Fitting a nanobody to an acidic patch on an MPN domain protein

A charged patch on a protein is already well served by water. A binder that covers it must replace that water with partners of suitable charge and geometry, while also fitting the nonpolar groups and exposed backbone nearby. This is the problem posed by the site considered here, on an MPN domain-containing protein from Alphaproteobacteria.

Target sequence: MLYRFGSIGRIAQATDIELRAVADKGEAWIDAFLVVRRIMHDGMREELTRTPLGANRRALCAYLLASMQELQEERMIAIFADNQGFVISEETIAEGGSGHLLLTPRRIFGRAMKLDADRILLAHNHPSGNAQPSVLDITTTKALVLQARDLGLCIEDHLIVGRREVVSMKDRGLL

The binder is a nanobody, numbered sequentially along its chain and not by an antibody numbering scheme.

Starting sequence: DVQLQASGGGSVQAGGSLRLSCVASQNVSSFNSVGWYRQVPGSQRERVALILDGSLTYAGSVEGRFTISRDNAKNSIYLQMNNLKPEDSAVYYCRARSRGLYWGQGTQVTVSS

The two are predicted to dock like this:
């Protein structure tokens, strides 16, 4: 297991297919590991829904680190919330690409309209482990903030997930 | 520019009923969502009822007692509130979304014990 993945953190974030691909011959502990991992992840996700978005930054950052810190490709998620900040849905909106996520405002805002969401929190990882926002991250997010206002939506923040930390673009004064 | 005009608030004894009305300045069929929200002083607005793509959703605290409806011919959105409780006392706002988000002015509902 550590031979193929290189760390416990990467094992914890591996897909079911990836784990079974390296597991030796139907080992029953793989099934038990997958169940435990699902329960732990679901517990962290459930914790996010108990309070308004932004009220428990520690739980949010812990969830994002557990979900994204060891990903080998960029993934962006959007957390959609109602006007009080309670989570409606958490969705992957972009994955992969060679150094840049391909985002369209239509995808993000189309989902917000379908959900009748008011508030959106964005997060994505940098596979390098460096949580500093790129120029493209900043430019793209500022454009989204302006477009959201015209639609009656609020981009709350954009969080960048590194290997050991989560950086808030709003806290850095970049929004 | 979309304008929403809410009315129908008032004072009522517990167990009573009220019907709120919201008249839109444009065709209500053009909205992606229409809903009713309420606000108690010191709190944020709480969604009470929603029509979204034809589906109806209610807050748990009002389910079975409140009914949202839409009348396209009158460009109106209604909230029928039955079996009212003191906890339902609030300022009620209608809301609609299309390209933008639009709020009506509030109408006060007061339920006495």
């Amino acid at each position: 297991m550590l031979y193929r993945f290189g760390s416990i953190g990467r094992i914890a974030q591996a897909t079911d297919i990836e784990l079974r691909a390296v597991a030796d011959k139907g080992e029953a502990w793989i099934d038990a590991f997958l169940v435990v991992r699902r329960i732990m992840h679901d517990g962290m996700r459930e914790e996010l829904t108990r309070t308004p978005l932004g009220a428990n930054r520690r739980a949010l950052c812990a969830y994002l680190l557990a979900s994204m810190q060891e990903l080998q490709e960029e993934r962006m998620i959007a957390i959609f919330a109602d006007n009080q900040g309670f989570v409606i849905s958490e969705e992957t909106i972009a994955e992969g690409g060679s150094g840049h996520l391909l985002l369209t405002p239509r995808r993000i805002f189309g989902r917000a309209m379908k959900l009748d969401a008011d508030r959106i929190l964005l997060a994505h990882n940098h596979p390098s482990g460096n949580a500093q926002p790129s120029v493209l991250d900043i430019t793209t997010t500022k454009a989204l903030v302006l477009q959201a206002r015209d639609l009656g939506l609020c981009i709350e923040d954009h969080l960048i997930v590194g290997r050991r930390e989560v950086v808030s673009m709003k806290d850095r004064g970049l929004l | 520019d979309v304008q929403l005009q809410a009315s129908g608030g008032g004072s009522v004894q517990a167990g009573g009923s009220l019907r709120l009305s919201c008249v839109a300045s444009q065709n209500v069929s053009s909205f992606n969502s229409v809903g009713w929200y309420r606000q108690v002083p010191g709190s944020q607005r709480e969604r009470v009822a929603l029509i979204l793509d034809g589906s109806l959703t209610y807050a748990g605290s009002v389910e079975g007692r409140f009914t949202i409806s839409r009348d396209n011919a009158k460009n109106s959105i209604y909230l029928q509130m039955n079996n009212l409780k003191p906890e339902d006392s609030a300022v009620y706002y209608c809301r609609a979304r299309s390209r933008g988000l639009y709020w009506g002015q509030g109408t006060q509902v007061t339920v006495s014990s």

All structures and outcomes here are computed, not measured, and each change in binding reflects how a prediction rates the variant's interface.

On the target, a helix bearing M113 and K114 runs into a short loop containing D116 and A117, followed by D118 on a strand. Nearby, another helix carries D150 and L151 and gives way to a loop at G152. In the starting model, the binder's S33 in CDR1 hydrogen bonds to target D116, and L50 and L52 in CDR2 lie against the same aspartate. CDR3 supplies R95 and R97, which form salt bridges with D116 and D118, and L101, which rests on target G152. Framework residues Q44 and R45 meet the target's Q84 and N83, respectively. Each step edits the best design so far, called the incumbent, and is judged against it.

When L to N at position 101 is introduced, the predicted complex is much weaker. The CDR3 leucine lies against target G152, whereas the asparagine variant has no reliable docking arrangement. Glycine leaves its backbone open to a neighbor's nonpolar surface, and a polar amide is plausibly a poor substitute there. The starting design remains the incumbent.

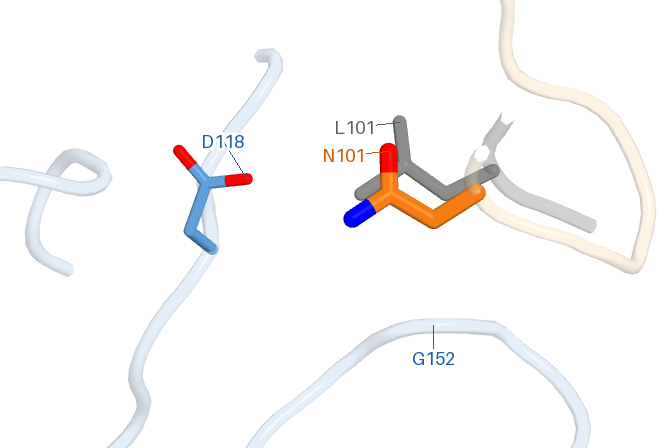
L to N at position 101 beside target D118 and G152, with the old side chain in gray, the new one in orange and target residues in blue. Each close-up shows one of several predicted models, with close polar atoms joined by dashes; the description keeps to bonds found in a majority of the models.

The next step pairs S to A at position 33 with L to F at position 50, and it seems to hurt predicted binding badly. Both original residues contact target D116, and the model cannot place the variant with confidence. Alanine lacks the hydroxyl that bonds to the carboxylate, while phenylalanine brings a bulky ring beside it. Either could be responsible, and neither is kept.

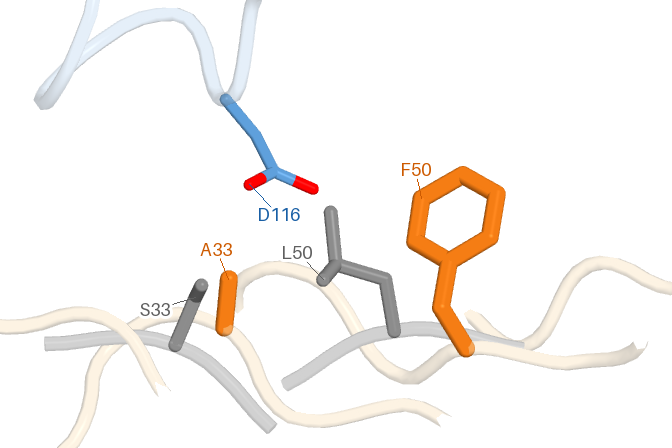
S to A at position 33 and L to F at position 50, shown with target D116.

In the model, S to T at position 98 renders the binder stickier toward the target. The CDR3 serine only grazes target M113, and the threonine makes no consistent contact at all. Elsewhere, however, the binder's N32 gains a hydrogen bond to the backbone of M113. The branched threonine may restrict CDR3 in a way that helps neighboring CDR1 settle, although this is only an inference. The T98 variant becomes the incumbent.

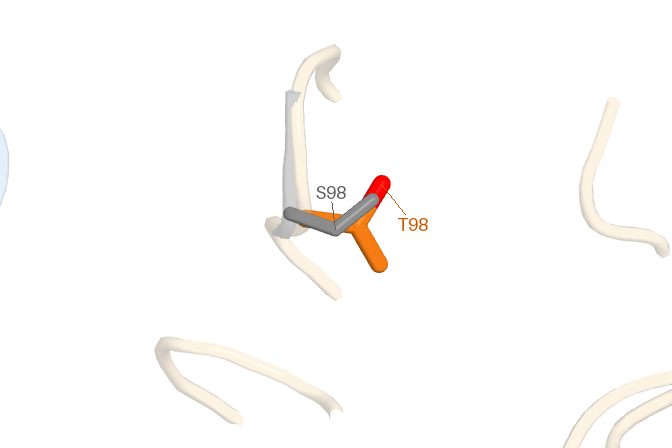
S to T at position 98, with no target residue close enough to be drawn.

With R to F at position 95 and R to Y at position 97, the binder is predicted to be far looser than the incumbent. Both arginines pair with target D116 and D118. R97 also lies against M113 and hydrogen bonds to the backbone of A117, L151 and G152. Aromatic rings retain bulk but give up the positive charges and most of the hydrogen bond donors, and no dependable pose emerges. The pair is discarded, with the cost of each edit unresolved.

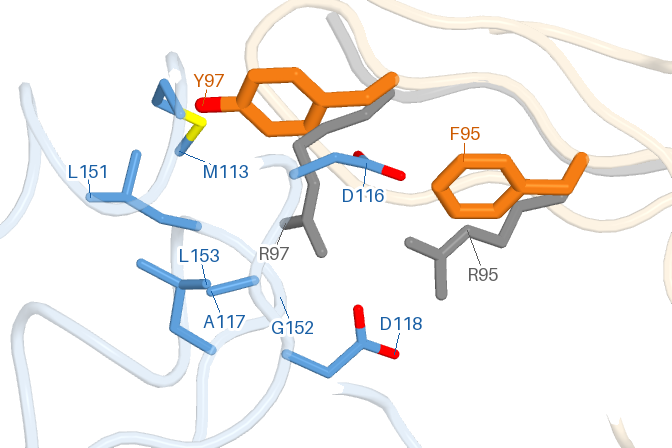
R to F at position 95 and R to Y at position 97, laid onto the incumbent's pose among target residues including M113, D116, D118 and L151.

Applied alone, S to N at position 33 is predicted to be strongly detrimental. The serine's hydrogen bond to target D116 gives way to a complex that the model cannot settle. Asparagine can also donate hydrogen bonds, so polarity alone appears insufficient. The position probably needs a short side chain that holds its donor at the proper distance, and S33 stays.

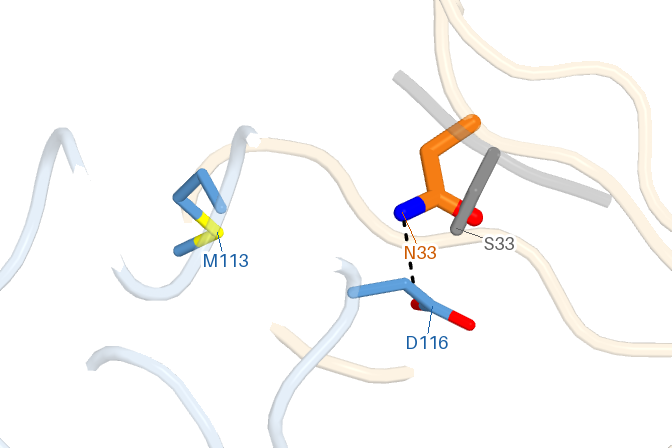
S to N at position 33, shown with target M113 and D116.

The predicted effect of R to L at position 97 is a large reduction in binding. Leucine could in principle mimic the arginine's nonpolar contact with target M113, but it cannot pair with the aspartates or donate to backbone carbonyls. The variant has no convincing bound pose. This single edit shows that R97 matters even with R95 present, most likely through its guanidinium group, and the incumbent stands.

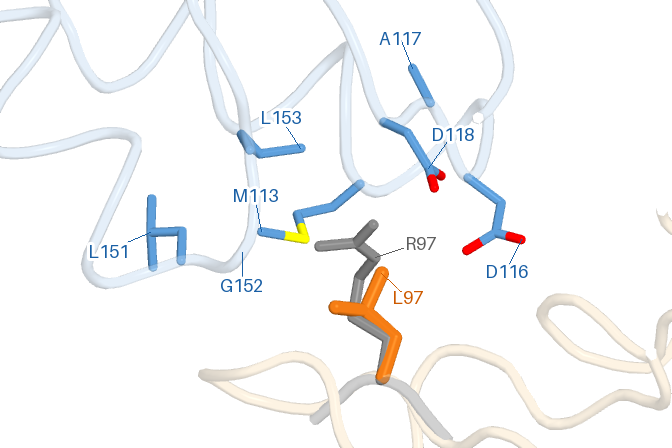
R to L at position 97, laid onto the incumbent's pose near target M113, D116, A117, D118 and L151.

When R to T at position 97 and G to M at position 100 are introduced together, the modelled complex is much weaker. Threonine is uncharged and too short to span the arginine's partners, while methionine adds bulk where the glycine just brushes target D150 and L151. The docking becomes uncertain. Loss of R97 could account for this, so the step says little about methionine, and both edits are dropped.

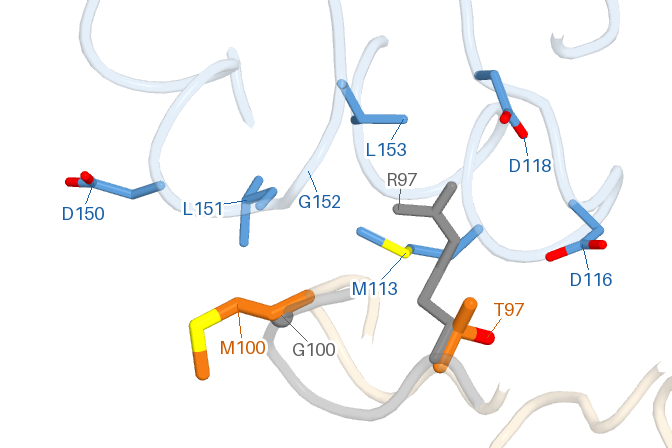
R to T at position 97 and G to M at position 100, laid onto the incumbent's pose near target M113, D116, D118, D150 and L151.

On its own, G to V at position 100 seems to hurt predicted binding severely. The glycine's faint contact with target D150 and L151 is replaced by no lasting contact from valine. So small a change in contacts does not explain so large a loss. Glycine may permit a CDR3 backbone shape that a branched residue resists, and it is retained.

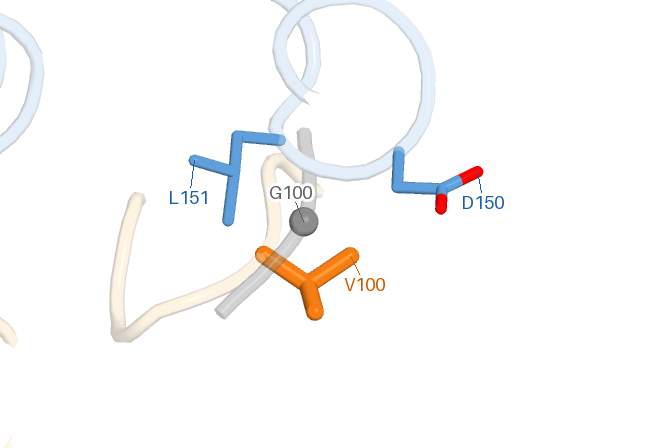
G to V at position 100, shown with target D150 and L151.

The edit L to I at position 101 renders the modelled binder less sticky toward the target. In the incumbent, the leucine only skims target L151 and G152. Isoleucine sits more firmly on G152, but the binder's R97 loses its hydrogen bond to the backbone of L151. A local gain in packing thus appears to disturb a more valuable neighbor. L101 stays, and the results with asparagine and isoleucine suggest that both nonpolar character and shape count here.

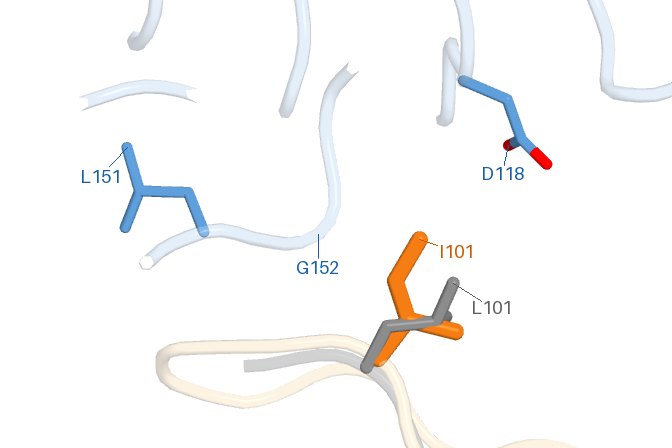
L to I at position 101, shown with target D118, L151 and G152.

With N to H at position 32 and L to R at position 50, the binder is likely tighter than the incumbent, by prediction. Histidine preserves the hydrogen bond to the backbone of target M113 and adds packing against that residue. Arginine preserves the leucine's packing on target D116 and adds a salt bridge, while the binder's R47 gives up the bridge it has been making to D116. Both new side chains combine surface contact with a polar bond, but this step cannot divide the credit. The variant becomes the incumbent, carrying H32, R50 and T98.

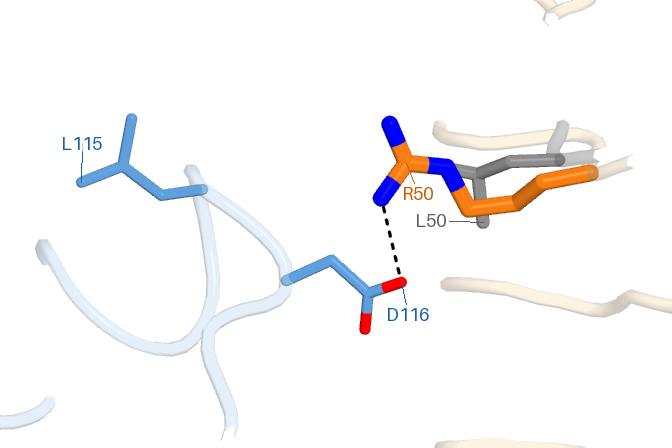
L to R at position 50, shown with target L115 and D116.

Applied together, R to W at position 97 and T to V at position 98 are predicted to be highly detrimental. In this incumbent, R97 bridges to target D116, lies against M113 and bonds to the backbone of A117 and L151, while T98 hardly reaches M113. The variant cannot be docked reliably. Tryptophan has a single side-chain donor and no charge, making it the likelier cause, though valine is not tested separately. Neither edit is adopted.

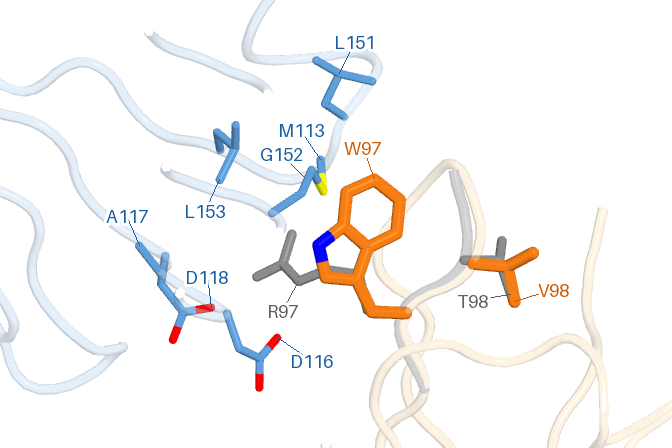
R to W at position 97 and T to V at position 98, laid onto the incumbent's pose near target M113, D116, A117 and L151.

The computed effect of R to L at position 50, a reversion, is a reduction in binding. Leucine still lies against target D116, but the salt bridge from this position disappears and the binder's R47 resumes its own. Because H32 is present in both designs, this comparison isolates a benefit from R50. Position 50 appears to be a better place than position 47 from which to meet D116 with a positive charge, and R50 is kept.

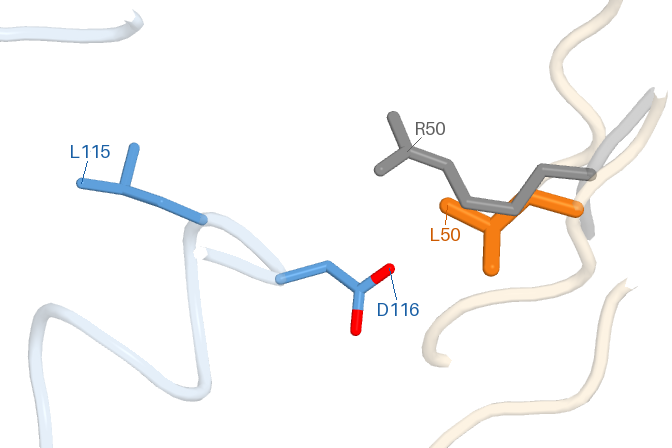
R to L at position 50, shown with target L115 and D116.

When D to H at position 53 accompanies R to T at position 97, the predicted complex is far weaker. The binder's D53, in CDR2, forms a salt bridge with target K114, so the pair removes an ionic contact of each polarity, and no trustworthy pose remains. Since losing R97 is damaging by itself, the value of D53 cannot be read from this result. The incumbent is unchanged.

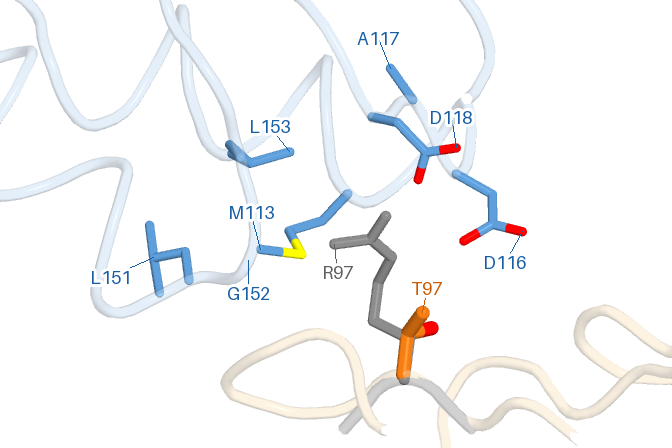
R to T at position 97, laid onto the incumbent's pose near target M113, D116, A117 and L151.

The combination of S to Y at position 33 and R to V at position 97 seems to hurt predicted binding greatly. Both original residues bond to target D116. Tyrosine carries its hydroxyl much farther from the backbone than serine does, and valine offers no polar side-chain group. The model finds no secure placement, consistent with the earlier single edits at both positions, and the pair is set aside.

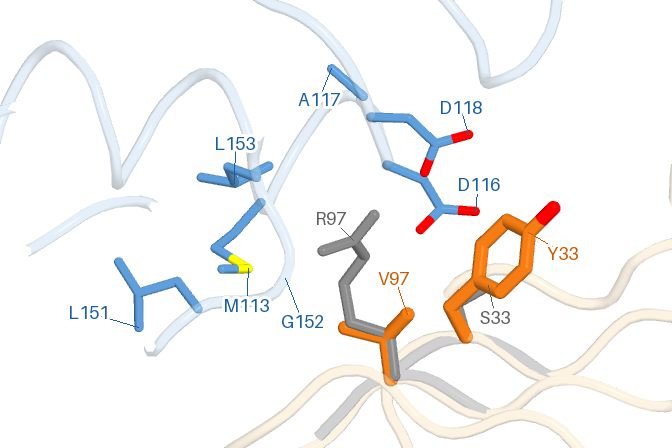
S to Y at position 33 and R to V at position 97, laid onto the incumbent's pose near target M113, D116, A117 and L151.

Together, H to Y at position 32 and G to M at position 100 render the binder less sticky in the model. Tyrosine still packs against target M113 but lacks the histidine's hydrogen bond to its backbone. Methionine gains contact with target D150, while the binder's R97 loses its bond to the backbone of L151. Added bulk seems not to repay two lost hydrogen bonds, although the blame cannot be assigned to either edit. H32 and G100 remain.

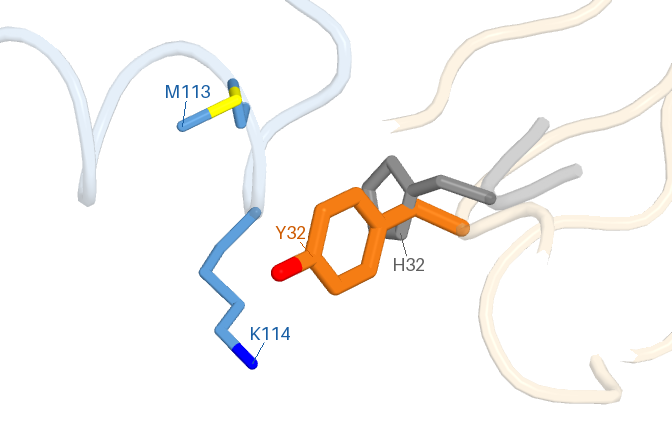
H to Y at position 32, shown with target M113 and K114.

With R to G at position 97 and G to P at position 100, the binder is expected to be far looser than the incumbent. Glycine removes all the arginine's side-chain contacts, and proline constrains the backbone where CDR3 passes target D150 and L151. No well-defined complex is predicted. Either edit could contribute, and neither is carried forward.

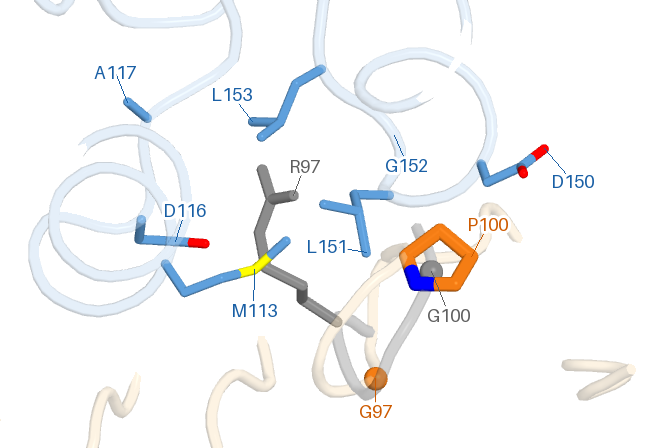
R to G at position 97 and G to P at position 100, laid onto the incumbent's pose near target M113, D116, D150 and L151.

The best design overall contains three edits: N to H at position 32, L to R at position 50 and S to T at position 98. It is predicted to bind far better than the starting design, with moderate confidence in the modelled interface.

Final sequence: DVQLQASGGGSVQAGGSLRLSCVASQNVSSFHSVGWYRQVPGSQRERVARILDGSLTYAGSVEGRFTISRDNAKNSIYLQMNNLKPEDSAVYYCRARTRGLYWGQGTQVTVSS

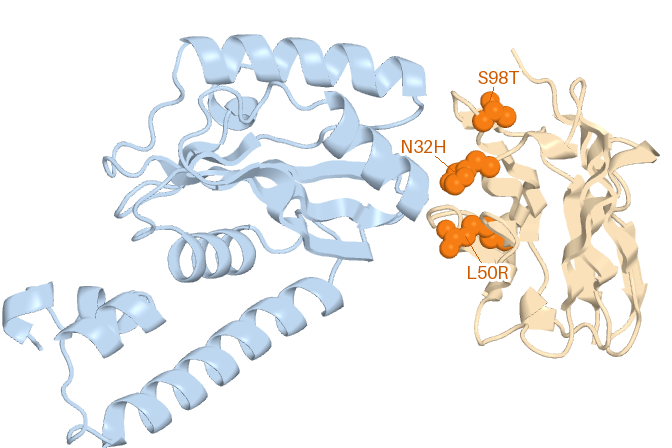
The whole final complex, with the target in pale blue, the binder in pale orange and the side chains that differ from the start as orange spheres.

The predictions favor a binder that surrounds target D116 with positive charge and well-placed donors. R97 has the strongest support, probably because one long side chain reaches D116, M113 and the backbone of A117 and L151. Arginine is preferred to leucine at position 50, and a small hydroxyl suits position 33. R95 pairs with target D116 and D118, and D53 with target K114, though neither is tested alone. The same caution applies to H32, which offers target M113 both a ring and a hydrogen bond. Binder L52 against target D116, and framework Y37, Q44 and R45 against target N83 and Q84, complete the interface but are never varied.

Around these contacts, the predictions favor T98, G100 and L101, which may serve largely by shaping CDR3. They argue against replacing R97 with an uncharged residue, enlarging S33, adding a side chain at position 100, or accepting extra packing at the price of a hydrogen bond to the target's backbone.